# Fitting a nanobody to a bacterial PDZ domain protein

Hydrophobic side chains are readily buried, but charged groups give up their water at a cost unless a partner awaits them. This site, on a bacterial PDZ domain-containing protein, presents both: leucine, valine and isoleucine on its strands, with acidic and basic residues around them. A nanobody must accommodate the mixture. Every structure and binding effect here, however believable, is computed rather than measured.

Target: MLVACTGPLSFLAASPKRGTIGAILAQTPDGRLYVREAPEGLGAARAGVQPGDEILLIDGRDVRQLSTEAVHRALAGSVGSPVKLTLVRGNSIVRVTVWRTEPVRAGTRPP

Starting nanobody: DVQLQASGGGSVQAGGSLRLSCVASQNILRFRTMGWYRQVPGSQRERVALIFKDSTDYAGSVEGRFTISRDNAKNSIYLQMNNLKPEDSAVYYCRADTGTAYWGQGTQVTVSS

Modelled complex:
Amino acid sequence: MLVACTGPLSFLAASPKRGTIGAILAQTPDGRLYVREAPEGLGAARAGVQPGDEILLIDGRDVRQLSTEAVHRALAGSVGSPVKLTLVRGNSIVRVTVWRTEPVRAGTRPP
Amino acid sequence: DVQLQASGGGSVQAGGSLRLSCVASQNILRFRTMGWYRQVPGSQRERVALIFKDSTDYAGSVEGRFTISRDNAKNSIYLQMNNLKPEDSAVYYCRADTGTAYWGQGTQVTVSS
């Protein structure tokens, strides 16, 4: 029993999927970066990121040294890859490792 | 408006210790976070240690060897660096945050093997 005429090889050569941390972020006028939402089931929520957290560092780099584009680039990566975040939550510093997940399609976007 | 003066750098042999100091021109109670970053030529500045209220955060490569502390009366933070390694050689910068980030002048730390 053999497969039909079209080979699935072009199908197997698809590019690797890009992942995100799965959070909706906002930036204040003074340049601080906050988590507005961390939808359940995505990387940020799985890692314990909560609405109201402020992101200070992405992989040890100060977000104030990054443009908005560079922040998005630093948070994006291969699905299943980790990114380390240093957060302020209330009166404490919190460190989490977020495992990137597939981005939500159509109509729902992470920041 | 805010000025930060970092000092205490120098040359030491591996295994040695140094203490960095950073004095702010304003009352540090108005700052949110303060901390130490370091940079080698050709690289971006990276966090060494942060302090926020009674909470601290360290780079993994320095945890257990470096200690950040704060003295509100002297408007200062410090970085006690013990068991120094050649990989710790860098320019160290003090940083403070009120919503706006302020950086001090760097102080060179050189650790020879």

Numbering is sequential along each chain, not by an antibody scheme. Mutations are always in the binder, and each design is built on and compared with the running best, initially the starting nanobody.

## CDR2 and CDR3 against the target

Q: What is F52G + D97F predicted to do to binding?

A: It greatly weakens predicted binding, and no reliable pose emerges. In CDR2, F52 lies against target V88, N91, S92 and I93, while CDR3's D97 forms a salt bridge with target R64. Glycine removes the ring and phenylalanine removes the charge, so either could be responsible.

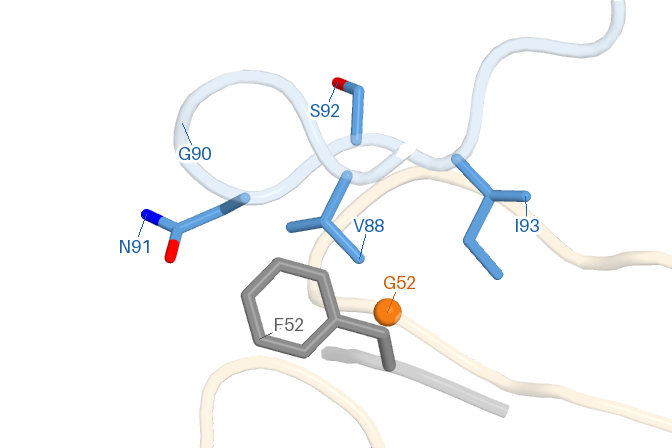
F52G beside target V88, N91, S92 and I93, with the old side chain gray, the new orange and target residues blue. The close-ups each come from a single predicted structure, whose polar contacts are dashed; some don't hold up in repeat predictions, and the text doesn't count them.

Q: What happens to modelled affinity when S55A is introduced?

A: It falls sharply, leaving the pose uncertain. S55, in CDR2, rests on target S92 and I93 and hydrogen-bonds to the I93 backbone. Alanine lacks only the hydroxyl, suggesting that this bond anchors the loop to the strand.

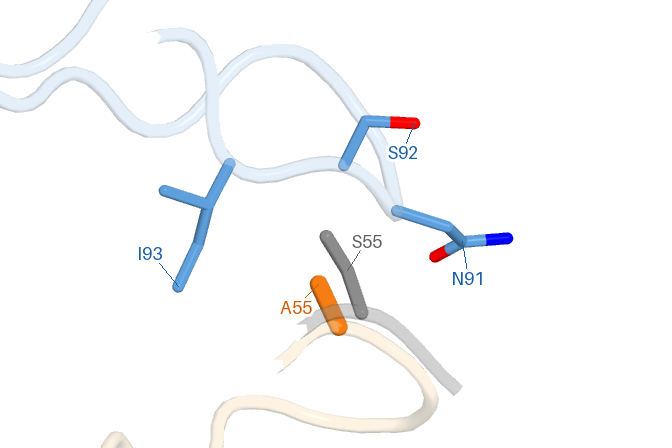
S55A near target N91, S92 and I93.

Q: Is it true that F52H would leave binding unaffected?

A: No, predicted binding rises, and this design becomes the running best. Histidine still contacts target V88, N91 and I93 and adds a hydrogen bond to the backbone of target G90. Binder T33 also gains contact with target L56. A polar ring plausibly suits this boundary between hydrophobic strand and polar loop.

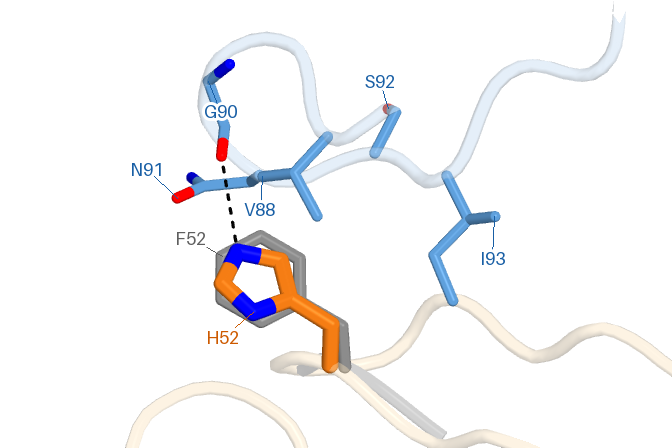
F52H among target V88, G90, N91, S92 and I93.

## Around the aspartates of CDR2 and CDR3

Q: Is the D57S variant expected to bind more tightly than the running best?

A: No, far less tightly, with no dependable pose. CDR2's D57 touches target I93 and R95, forming a salt bridge with the arginine. Serine is shorter and neutral, so the lost pairing is a likely cause.

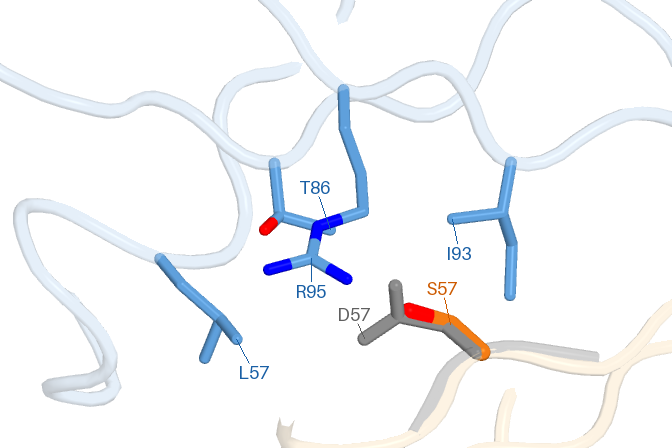
D57S laid onto the earlier pose, near target I93 and R95.

Q: Does D97S weaken or strengthen the predicted association?

A: It weakens it greatly, and the binder cannot be placed with confidence. Serine removes a like-charge encounter with target E54, but also the salt bridge to target R64. The attraction apparently outweighs the repulsion.

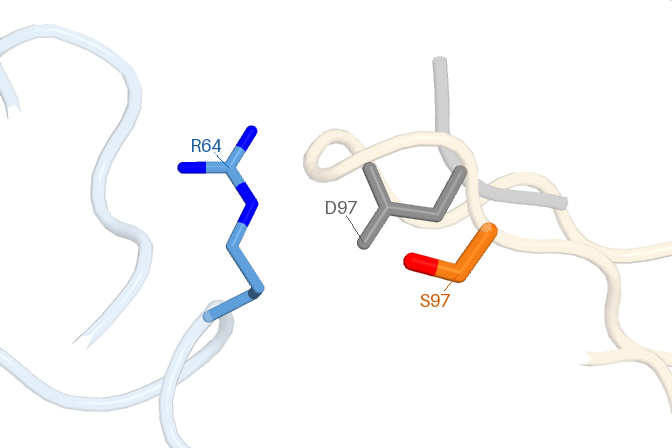
D97S beside target R64.

Q: Judge the D57L + D97N variant: does computed binding drop?

A: Yes, steeply, and no clear pose remains. Leucine and asparagine roughly preserve aspartate's branched shape, but neither is charged. The salt bridges to target R95 and R64 are forfeited together, so their contributions cannot be separated.

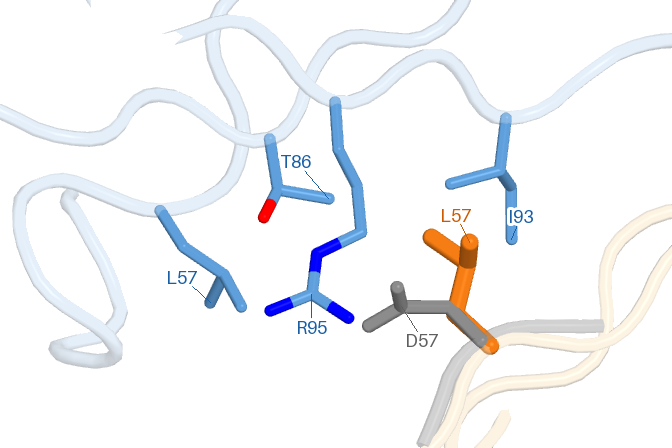
D57L laid onto the earlier pose, near target I93 and R95.

Q: What does T56G + D57N do to modelled binding?

A: It weakens it severely, leaving the arrangement unresolved. CDR2's T56 only grazes target I93, though glycine could loosen the loop. Asparagine neutralizes the partner of target R95. This design alone cannot distinguish the two effects.

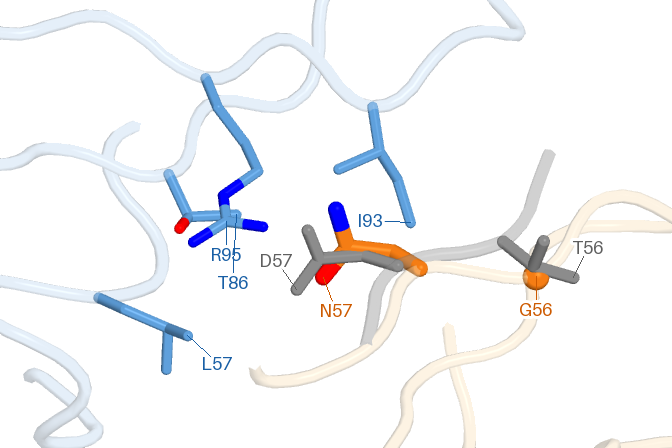
T56G + D57N laid onto the earlier pose, near target I93 and R95.

Q: What happens to predicted affinity with S55R + D57L?

A: It plunges, and no trustworthy pose is found. Arginine replaces the small serine bonded to the target's I93 backbone, while leucine takes away the negative charge facing target R95. Crowding, lost pairing or both may be at work.

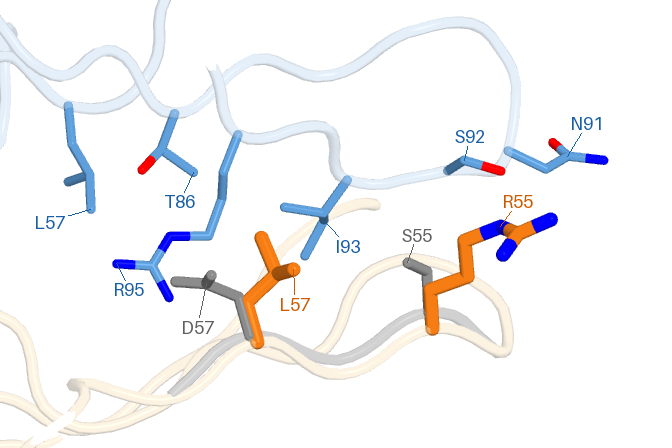
S55R + D57L laid onto the earlier pose, near target S92, I93 and R95.

Q: Would D57N by itself leave binding unaffected?

A: No, computed binding drops heavily, again without a settled pose. Asparagine keeps aspartate's size and can hydrogen-bond, yet cannot form a salt bridge with target R95. Charge therefore seems to be the requirement, and T56G is not needed to explain the earlier loss.

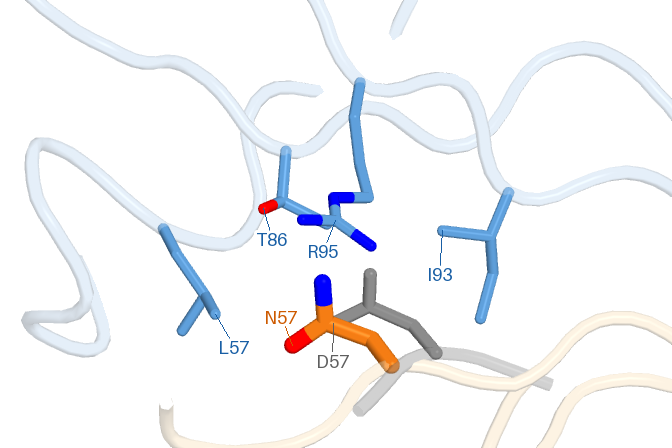
D57N near target L57, T86, I93 and R95.

## The target's helix and strand edge

Q: Is T100K + A101P predicted to bind more tightly than the running best?

A: Yes, more tightly, and both CDR3 mutations join F52H in the running best. Position 100 only brushes target R64 before and after, and proline rests against that helical residue as alanine does. These contacts do not explain the gain. Proline may stiffen the loop, but neither mutation can be credited alone.

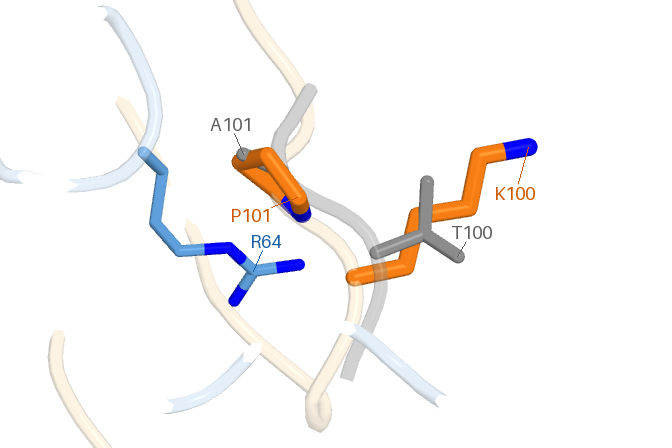
T100K + A101P beside target R64.

Q: Does S55A + D57Y weaken or strengthen the modelled association?

A: It weakens it greatly, and the binder adopts a different pose. A55 touches target I93 without serine's hydrogen bond. Y57 lies against target L56 and V88 instead of pairing with target R95. The new hydrophobic contacts apparently cannot replace the polar ones.

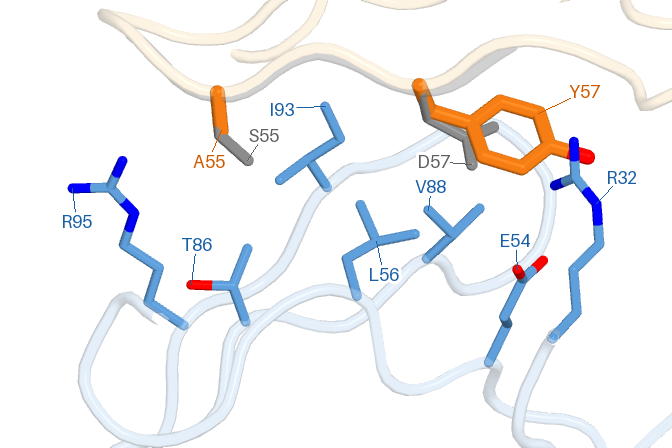
S55A + D57Y with the old binder laid onto the new pose, near target L56, V88, I93 and R95.

Q: Judge the S55V variant: does predicted binding drop?

A: Yes, by a wide margin, with no convincing pose. Valine might seem a good neighbour for target I93, but serine bonds to that residue's backbone. Like alanine, valine has no hydroxyl to offer, which probably accounts for the loss.

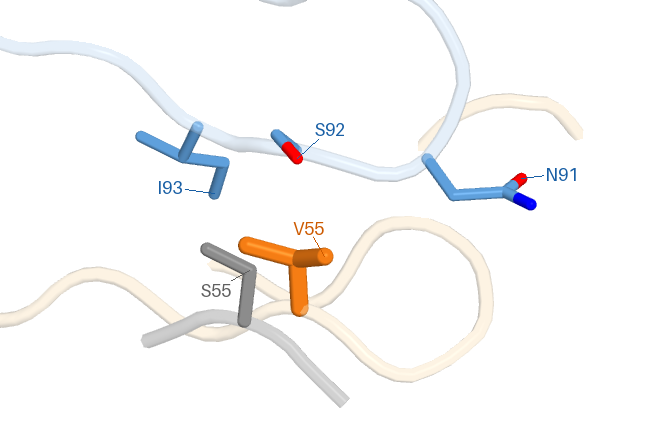
S55V near target N91, S92 and I93.

Q: What does R95L do to computed binding?

A: It weakens it substantially. The binder's R95, in CDR3, forms a salt bridge with target D62 despite lying near positive target R64. Leucine hardly reaches either, and the missing bridge is the likeliest cause. Binder Y37 also loses contact with target L57, binder R47 its backbone hydrogen bond to target G60, and binder D57 its packing against target R95.

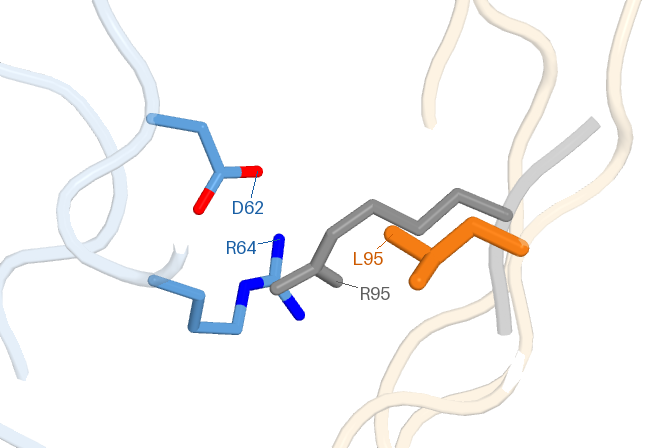
R95L beside target D62 and R64.

## Across the three CDRs

Q: What happens to expected affinity when R32F is introduced?

A: It falls a long way, and the pose becomes uncertain. The binder's R32, in CDR1, lies against the target's own R32 and forms a salt bridge with target E54. Phenylalanine removes repulsion and attraction alike, and the attraction seems to matter more.

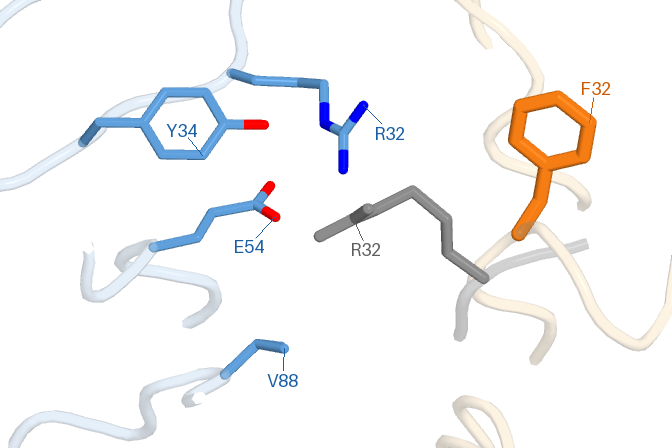
R32F among target R32, Y34, E54 and V88.

Q: Is it true that S55M would leave binding unaffected?

A: No, predicted binding drops sharply, without a credible pose. Methionine is flexible but cannot reproduce serine's hydrogen bond to the target's I93 backbone. Alanine, valine and methionine differ in size yet all fare badly, pointing to the missing hydroxyl.

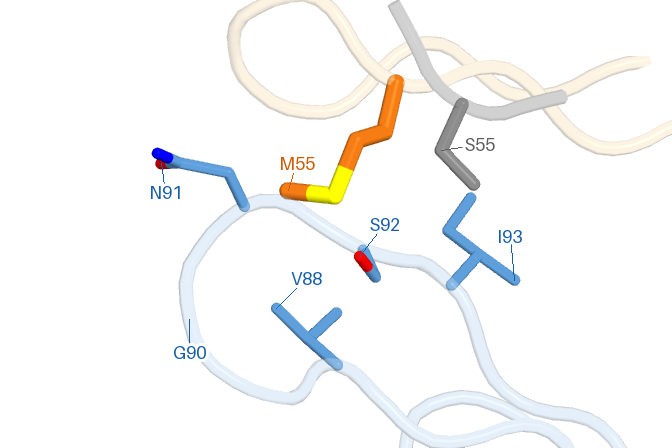
S55M near target N91, S92 and I93.

Q: Is the P101I variant modelled to bind more tightly than the running best?

A: Yes, more tightly, and it becomes the running best. Isoleucine, like proline, lies against target R64, perhaps covering more of its aliphatic stem. The backbone of framework R45 gains a hydrogen bond to target Q65. The peripheral contacts of binder Y37, R47 and D57 lost with R95L disappear here too, so they appear dispensable.

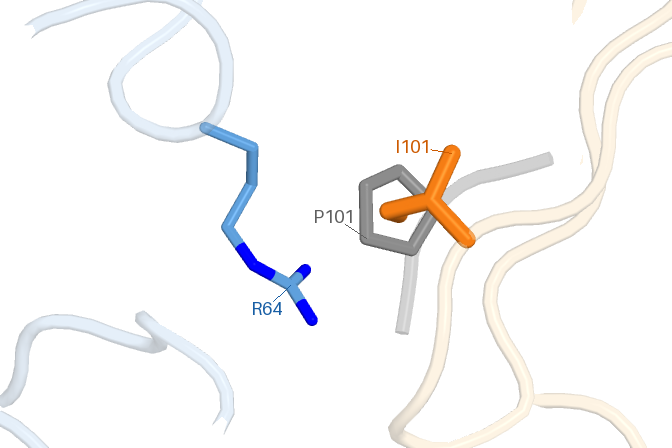
P101I beside target R64.

Q: Does L50N weaken or strengthen the predicted association?

A: It weakens it greatly, and no firm pose results. L50, in CDR2, sits against target L57. Asparagine is similar in size but polar, and burying its amide against leucine probably costs hydration without supplying a partner.

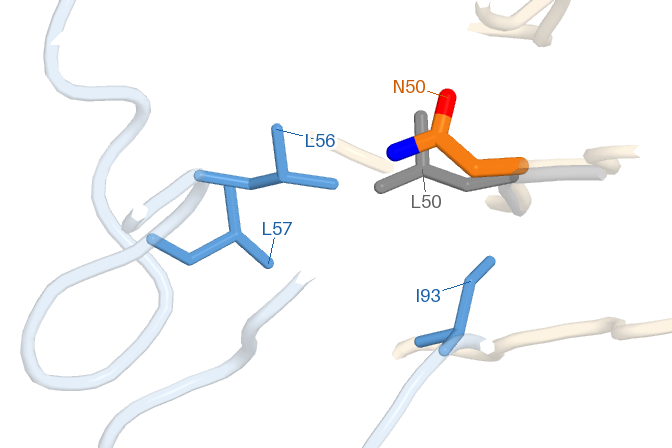
L50N laid onto the earlier pose, near target L56, L57 and I93.

## The whole interface

The best design overall carries F52H + T100K + A101I relative to the start. Its predicted binding is far stronger, and its interface is modelled with confidence.

Final nanobody: DVQLQASGGGSVQAGGSLRLSCVASQNILRFRTMGWYRQVPGSQRERVALIHKDSTDYAGSVEGRFTISRDNAKNSIYLQMNNLKPEDSAVYYCRADTGKIYWGQGTQVTVSS

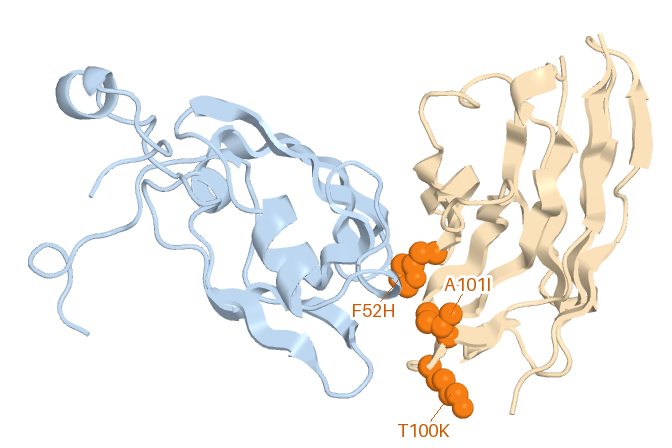
The final complex, with the target pale blue, the binder pale orange and side chains differing from the start as orange spheres.

The predictions favor four charge pairs: binder R32 with target E54, binder D57 with target R95, binder R95 with target D62, and binder D97 with target R64. Along the strands, they favor hydrophobic binder L50 against target L57, a small hydroxyl at binder 55 for the target's I93 backbone, and a polar ring at binder 52 that reaches target G90. At the helix, they favor isoleucine at binder 101 against target R64, while the separate value of binder K100 remains unknown.

They argue against neutralizing the paired charges, even where a like charge sits nearby, against replacing binder S55 with a hydrophobic residue, and against making binder L50 polar.